The target was the phage replisome organizer protein from Lactococcus lactis subsp. cremoris.

Target sequence: MEKEKKTETEELFSNYFSIFTNLSKKNLSRRAMALQVFITLSYEQKERSVIGANNYVEYYKSKNPGDNEAKFSINAYEFLSNMMFEEYQQKVKVKKETLGGLI

Starting nanobody, numbered sequentially along the chain: QVQLVESGGGSVQAGGSLRLSCAASGYTVELGVSAWFRQAPGKGDERVAVISSLFNITNYADSVKGRFTISQDNAKNTVYLQMNSLKPEDTALYYCASFQVSFSGGLTRNWGQGTQVTVSS

Modelled complex:
């Protein structure tokens, strides 16, 4: 393993950050702060952050269909610094179980 | 030019302690992310500790939690690794690293040459 081979960290961060910038342009101003926190994560946590980000965005959109700019969404820096990705390791299946019982 | 110079390595009996220092120049320790890595004979590199003073974050590999402490002295621009309760499996070349994030979004890494730690049983 070479000391200068860090493409895995940058690749994972690019995936992570793009999920948030695709959700909301407000995240563009937080890139450097988010990256600095991202570097401190273990490899497992970095992988989990990408999974968590995807599931969070899916959840946010399902809960906030009228918020096209995702104004109330958690930003990419806070999502990392507060370890919030750990709460989103599984897909939310709310509409399937909730709606099937209410009609 | 970033330079990272480690010191404080040596030989010690199991159960002993050592304190490693990483003196930095061309890099402001307070504003960046610093880490200690180790490479044991015949093994790959392991990040043992990482610190960001700016974000008040420290993190440790499971193999060293509770025994090693990373810290820094911003006035001396120096990063430390206090190693307690040393085991033979801690024998390795220890080197420090800096991670700098530019406003353009680039990540720059710098590495020290390392200091040898040898723990005998």
């Amino acid at each position: 393993m070479e000391k200068e081979k860090k493409t895995e960290t940058e690749e994972l961060f690019s995936n992570y950050f793009s999920i948030f910038t695709n959700l909301s342009k407000k995240n563009l101003s937080r890139r450097a702060m988010a990256l600095q926190v991202f570097i401190t994560l273990s490899y497992e946590q970095k992988e989990r952050s990408v999974i968590g980000a995807n599931n969070y965005v899916e959840y946010y959109k399902s809960k906030n269909p009228g918020d096209n700019e995702a104004k109330f969404s958690i930003n990419a820096y806070e999502f990392l610094s507060n370890m919030m990705f750990e709460e989103y390791q599984q897909k939310v299946k709310v509409k399937k179980e909730t709606l099937g019982g209410l009609i | 030019q970033v330079q990272l110079v480690e010191s404080g390595g040596g030989s010690v009996q199991a159960g002993g302690s050592l304190r490693l220092s990483c003196a930095a120049s061309g890099y402001t320790v307070e504003l960046g992310v610093s880490a200690w890595f180790r490479q044991a004979p015949g093994k790959g590199d392991e990040r043992v500790a990482v610190i960001s003073s700016l974000f008040n974050i420290t993190n440790y590999a499971d193999s060293v939690k509770g025994r090693f402490t990373i810290s820094q002295d911003n006035a001396k621009n120096t990063v430390y690794l206090q190693m307690n309760s040393l085991k033979p499996e801690d024998t390795a070349l220890y080197y420090c690293a800096s991670f700098q994030v530019s406003f353009s979004g680039g990540l720059t890494r710098n590495w020290g040459q390392g200091t040898q730690v040898t723990v005998s049983s």

All structures and mutational effects described here came from computation, and none was measured experimentally.

## Variant 1: position 59

Mutating asparagine 59 to tyrosine in the nanobody's CDR2 reduced predicted binding. Asn59 had hydrogen-bonded to the backbone of target Thr40, whereas the tyrosine rested against target Ser42. A small amide probably suited this exposed backbone better than a ring did, and the starting design remained the running best.

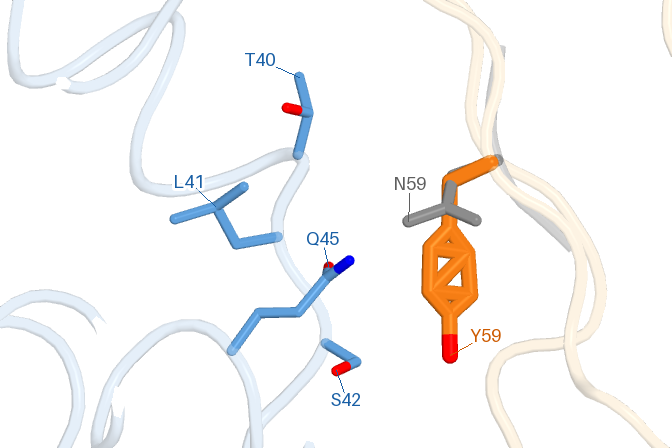
Asparagine 59 to tyrosine near target Thr40, Leu41, Ser42 and Gln45, with the old side chain in gray, the new one in orange and target residues in blue. These views use one predicted model apiece and draw its polar contacts as dashes; the description keeps to bonds found in a majority of the models.

## Variant 2: position 99

Predicted binding improved when phenylalanine 99 in CDR3 was changed to tyrosine. The ring kept its contact with target Ile39 and now also met target Glu4, forming a hydrogen bond. The added hydroxyl apparently supplied a polar partner without sacrificing hydrophobic packing. This variant became the running best.

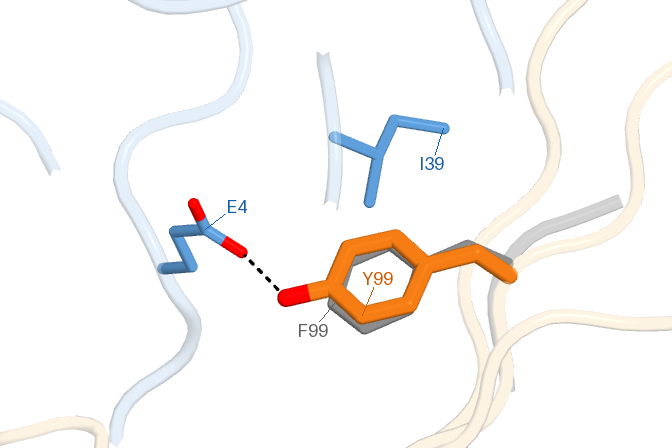
Phenylalanine 99 to tyrosine, with target Glu4 and Ile39.

## Variant 3: positions 50, 55 and 103

Together, valine 50 to isoleucine, phenylalanine 55 to tyrosine and phenylalanine 103 to tyrosine were expected to reduce affinity. Ile50 still lay against target Thr40, but Tyr55 lost target Met33, and Tyr103 lost a marginal contact with target Ala32. Elsewhere, binder Leu107 and Arg109 disengaged from target Glu10. The cost could not be assigned to any one mutation, and none was kept.

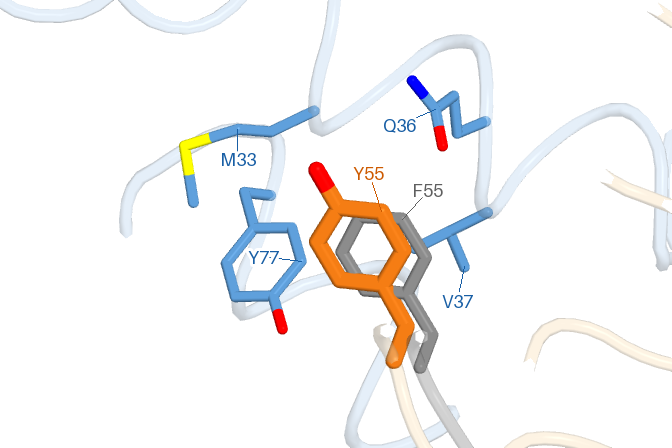
Phenylalanine 55 to tyrosine, with target Met33, Gln36, Val37 and Tyr77.

## Variant 4: positions 103 and 105

Phenylalanine 103 to tyrosine, paired with glycine 105 to lysine, lowered predicted binding. Neither new CDR3 residue made a lasting contact, and the backbone hydrogen bond from Gly105 to target Arg31 disappeared. A lysine may have been unwelcome near that positively charged arginine, although Tyr103 could also have contributed. Both mutations were discarded.

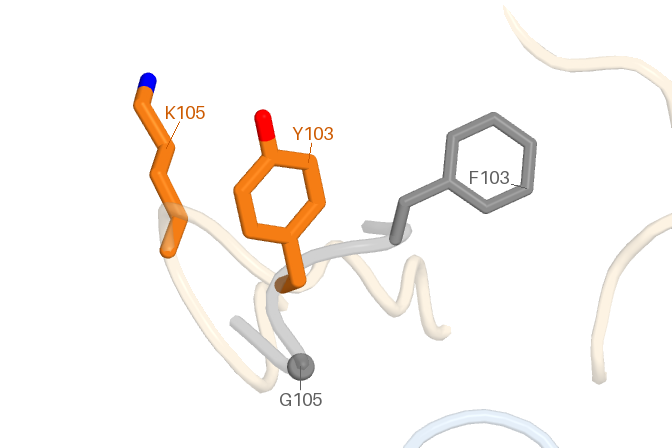
Glycine 105 to lysine and phenylalanine 103 to tyrosine, with the old binder laid onto the new pose and no target residue close enough to be drawn.

## Variant 5: position 105

Changing glycine 105 to alanine left predicted binding essentially unchanged. The backbone hydrogen bond to target Arg31 gave way to packing against target Arg31 and Ala32, seemingly an even exchange. The running best retained its glycine.

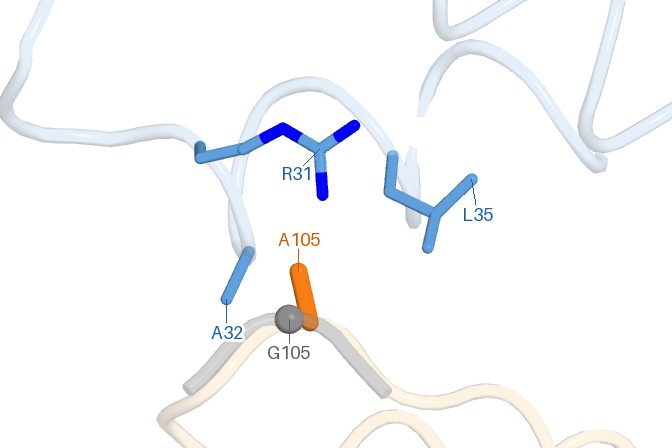
Glycine 105 to alanine, with target Arg31, Ala32 and Leu35.

## Variant 6: positions 52 and 54

Serine 52 to leucine and leucine 54 to lysine, both in CDR2, were expected to enhance affinity. Ser52 had only grazed target Thr40, whereas Leu52 settled against target Gln36 and Val37. Lys54 made no stable contact, replacing a leucine that had made little. Binder Leu31 gained a backbone hydrogen bond to target Gln36, while binder Phe55 withdrew from all its partners except target Met33. Hydrophobic packing by Leu52 was a plausible explanation, but it was not tested alone. Both mutations entered the running best.

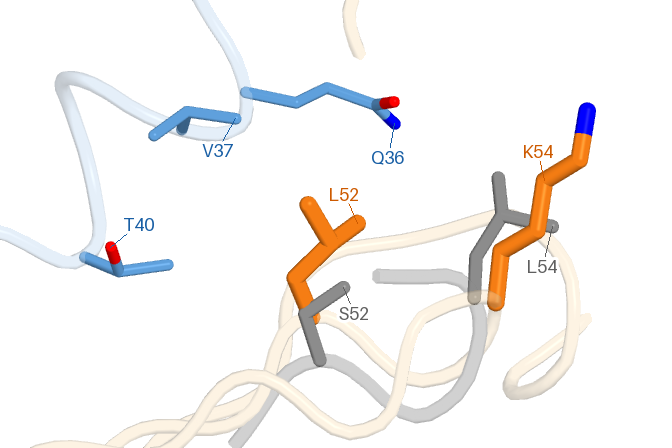
Serine 52 to leucine and leucine 54 to lysine, with target Gln36, Val37 and Thr40.

## Variant 7: positions 32 and 99

Predicted binding fell sharply with glycine 32 to leucine and tyrosine 99 to phenylalanine, and the pair was rejected. The complex could not be modelled reliably, so the new contacts were unknown. Phenylalanine lacked the hydroxyl for bonding to target Glu4, but the starting design had tolerated it. Crowding by the CDR1 leucine near target Gln36 may therefore have contributed.

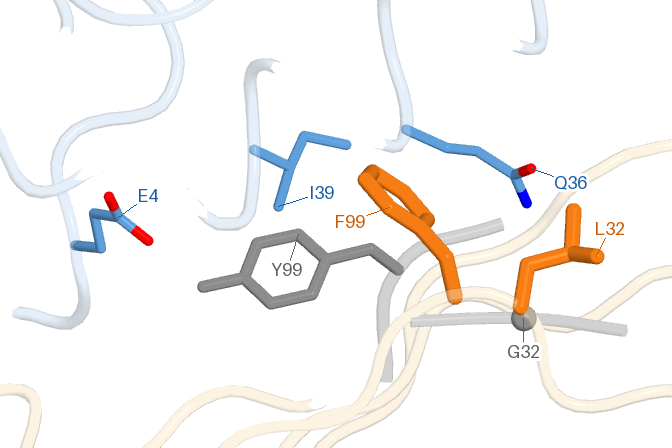
Tyrosine 99 to phenylalanine and glycine 32 to leucine, laid onto the earlier design's pose, with target Glu4, Gln36 and Ile39.

## Variant 8: positions 31 and 107

Shortening two side chains, leucine 31 to valine and leucine 107 to valine, reduced predicted binding. Val31 preserved the backbone hydrogen bond to target Gln36. Val107 kept target Glu10 and Ile39, reached target Leu35 and added a backbone hydrogen bond to Glu10. These contacts did not explain the decline, and both leucines stayed.

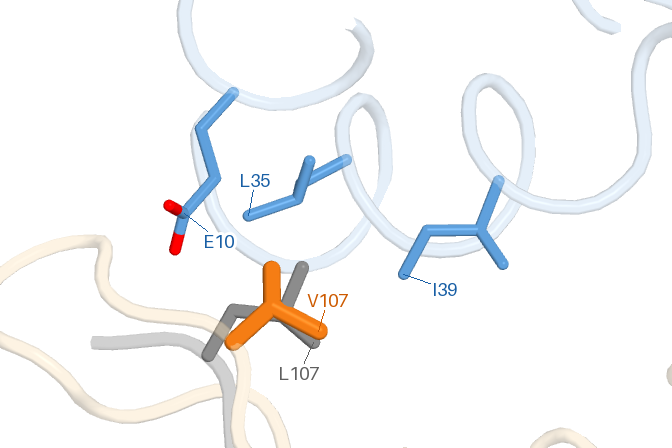
Leucine 107 to valine, with target Glu10, Leu35 and Ile39.

## Variant 9: position 32

Glycine 32 to aspartate was expected to reduce affinity. Like the glycine, the aspartate only brushed target Gln36, but neighboring binder Leu31 lost its backbone hydrogen bond to that residue. CDR1 may have needed the compactness or flexibility of glycine, which was retained.

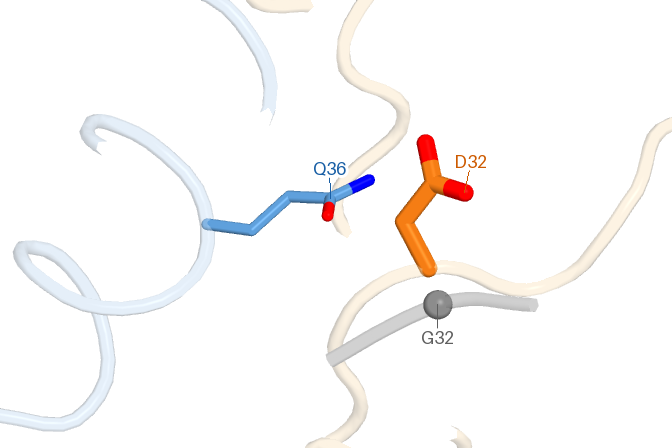
Glycine 32 to aspartate, with target Gln36.

## Variant 10: position 55

With phenylalanine 55 mutated to leucine, predicted binding was about the same. The side chain exchanged target Met33 for target Tyr77, suggesting that either hydrophobic residue could find a partner here. The running best kept Phe55.

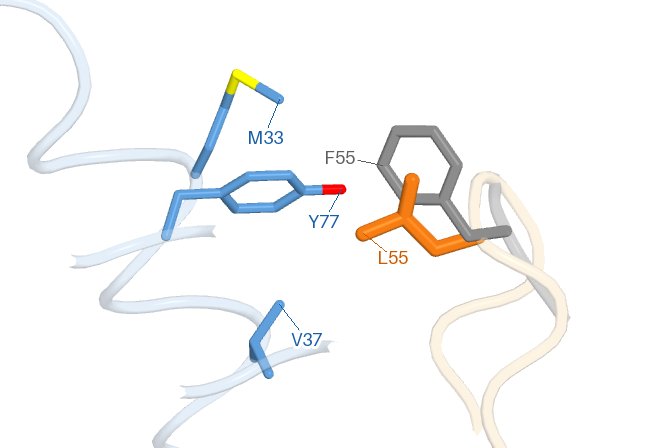
Phenylalanine 55 to leucine, with target Met33, Val37 and Tyr77.

## Variant 11: position 101

Valine 101 to leucine in CDR3 weakened predicted binding and was not adopted. Both residues sat against target Ala32, Leu35 and Gln36, so the contacts offered no clear reason. The shorter valine may simply have fitted this helical surface more closely.

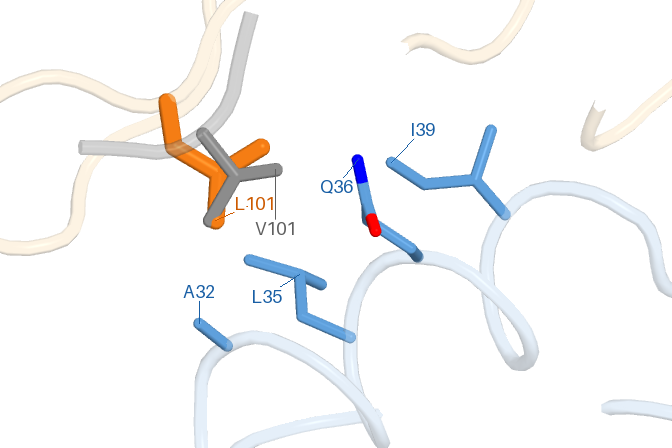
Valine 101 to leucine, with target Ala32, Leu35, Gln36 and Ile39.

## Variant 12: positions 31 and 109

Leucine 31 to tyrosine with arginine 109 to leucine made no appreciable difference to predicted binding. Tyr31 maintained the backbone hydrogen bond to target Gln36. Leu109 gave up the arginine's salt bridge with target Glu10, but also its proximity to the like charge of target Lys6, to which binder Leu107 gained a backbone hydrogen bond. These effects may have cancelled, and the running best stood.

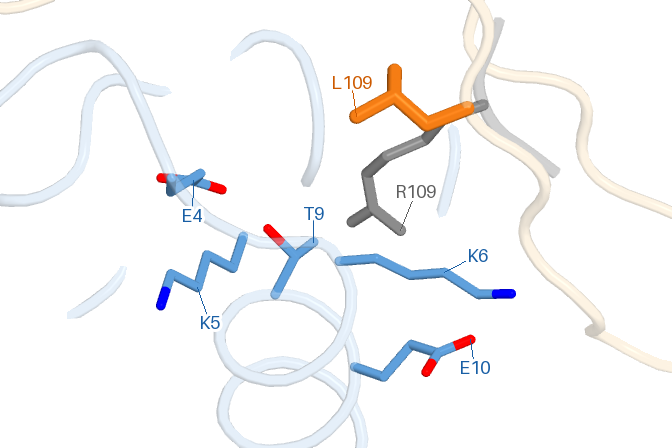
Arginine 109 to leucine, with target Glu4, Lys5, Lys6, Thr9 and Glu10.

## Variant 13: positions 59, 107 and 109

A large loss of affinity was predicted for asparagine 59 to histidine, leucine 107 to asparagine and arginine 109 to isoleucine, and all were set aside. No dependable binding arrangement emerged. The combination had replaced Asn59, which bonded to target Thr40 and Gln45, put a polar residue where Leu107 had covered target Ile39, and removed the charge that paired with target Glu10. Their separate effects remained unresolved.

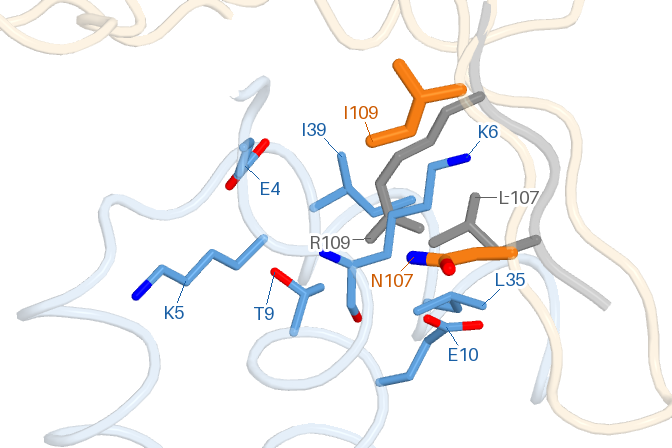
Leucine 107 to asparagine and arginine 109 to isoleucine, laid onto the earlier design's pose, with target residues including Lys6, Glu10, Leu35 and Ile39.

## Variant 14: position 99

Tyrosine 99 to serine greatly reduced predicted binding. Serine lost the hydrogen bond to target Glu4 and scarcely reached target Ile39, and new contacts elsewhere did not compensate. A hydroxyl alone was apparently insufficient without a ring to position it and provide packing. Tyr99 was retained.

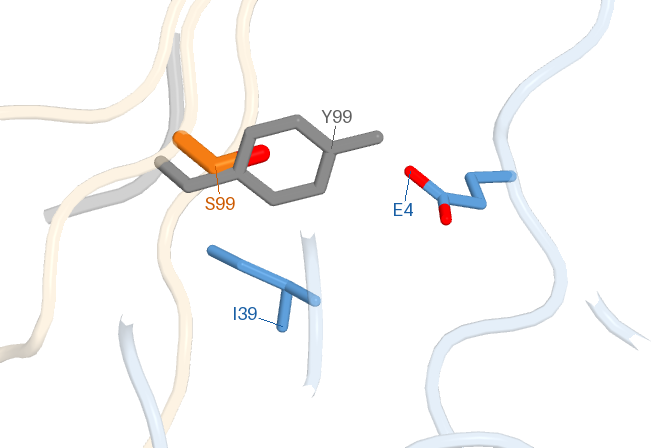
Tyrosine 99 to serine, with target Glu4 and Ile39.

## Variant 15: positions 99 and 105

Combining tyrosine 99 to arginine with glycine 105 to leucine was expected to reduce affinity severely. The modelled complex was too uncertain for its contacts to be interpreted. Arginine could in principle have paired with target Glu4, but was probably a poor substitute for a ring against target Ile39, while leucine may have been too bulky near target Arg31. Neither was carried forward.

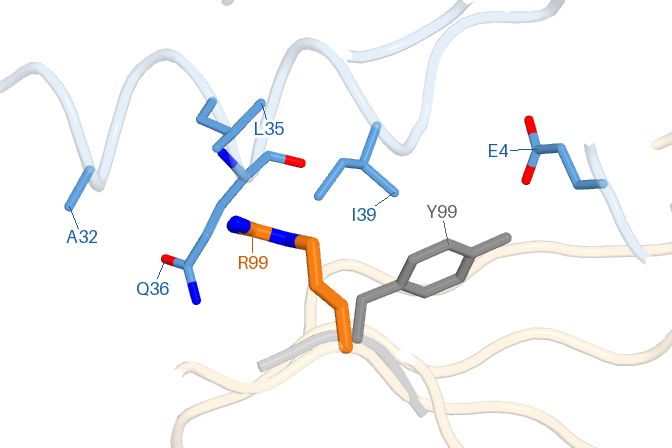
Tyrosine 99 to arginine, laid onto the earlier design's pose, with target Glu4, Ala32, Leu35, Gln36 and Ile39.

## Variant 16: positions 105, 106 and 107

Glycine 105 to alanine, glycine 106 to threonine and leucine 107 to isoleucine improved predicted binding. Ala105 traded the backbone hydrogen bond to target Arg31 for packing, and Thr106, like the glycine, had no consistent partner. Ile107 added target Leu35 to the existing contacts with target Glu10 and Ile39. Because Ala105 alone had been neutral earlier, a closer fit by Ile107 or a stiffer loop might have been responsible. Val107 had also reached target Leu35 in an unfavorable variant, so that contact was no guarantee of a gain. All three mutations joined the running best.

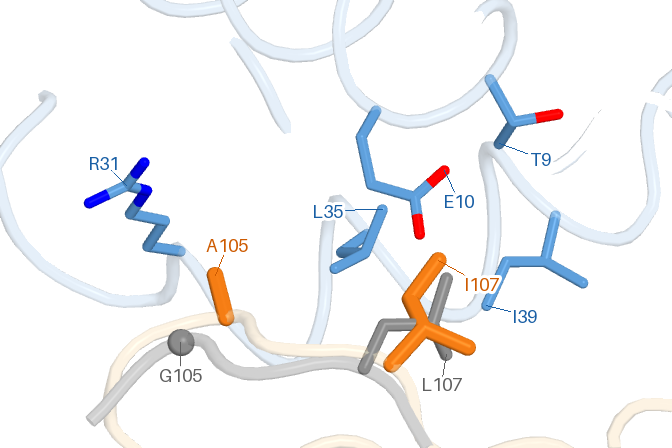
Leucine 107 to isoleucine and glycine 105 to alanine, with target Thr9, Glu10, Arg31, Leu35 and Ile39.

## The resulting design and the target's preferences

Variant 16 was the best design overall, with a confidently modelled interface and much stronger predicted binding than the starting nanobody. It carried the new residues Leu52, Lys54, Tyr99, Ala105, Thr106 and Ile107.

Final sequence: QVQLVESGGGSVQAGGSLRLSCAASGYTVELGVSAWFRQAPGKGDERVAVILSKFNITNYADSVKGRFTISQDNAKNTVYLQMNSLKPEDTALYYCASYQVSFSATITRNWGQGTQVTVSS

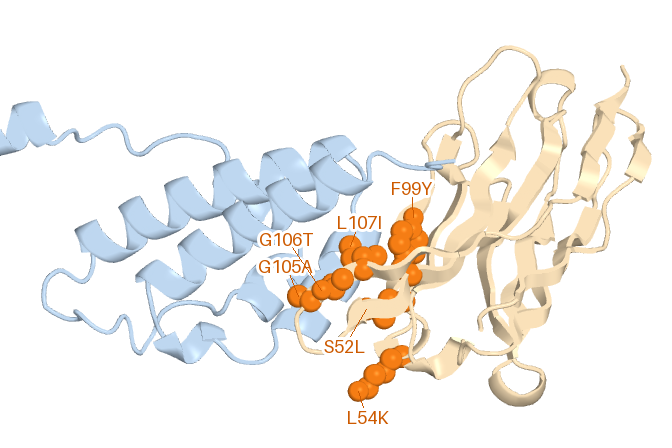
The final complex, with the target in pale blue, the binder in pale orange and side chains that differ from the start as orange spheres.

The predictions favored hydrophobic coverage of the target helix from Arg31 to Thr40, bordered by hydrogen bonds. The clearest preference was for tyrosine at binder position 99, spanning target Ile39 and Glu4. Around it, the favored design placed valine at 101 against target Ala32, Leu35 and Gln36, isoleucine at 107 against target Leu35 and Ile39, and leucine at 52 against target Gln36 and Val37. Binder position 55 accepted phenylalanine or leucine, while the salt bridge from binder Arg109 appeared replaceable.

Binder Asn59 and Arg47 bonded to the target backbone around Thr40, and framework Phe37, Tyr95 and Trp111 met target Lys3, although of these only Asn59 was varied. The predictions favored keeping that asparagine, glycine at binder position 32, and glycine or alanine at 105. They argued against removing the ring at 99 or enlarging residue 59 or 101 and, less certainly because other mutations were present, against tyrosine at 103, a long side chain at 105 or a polar one at 107.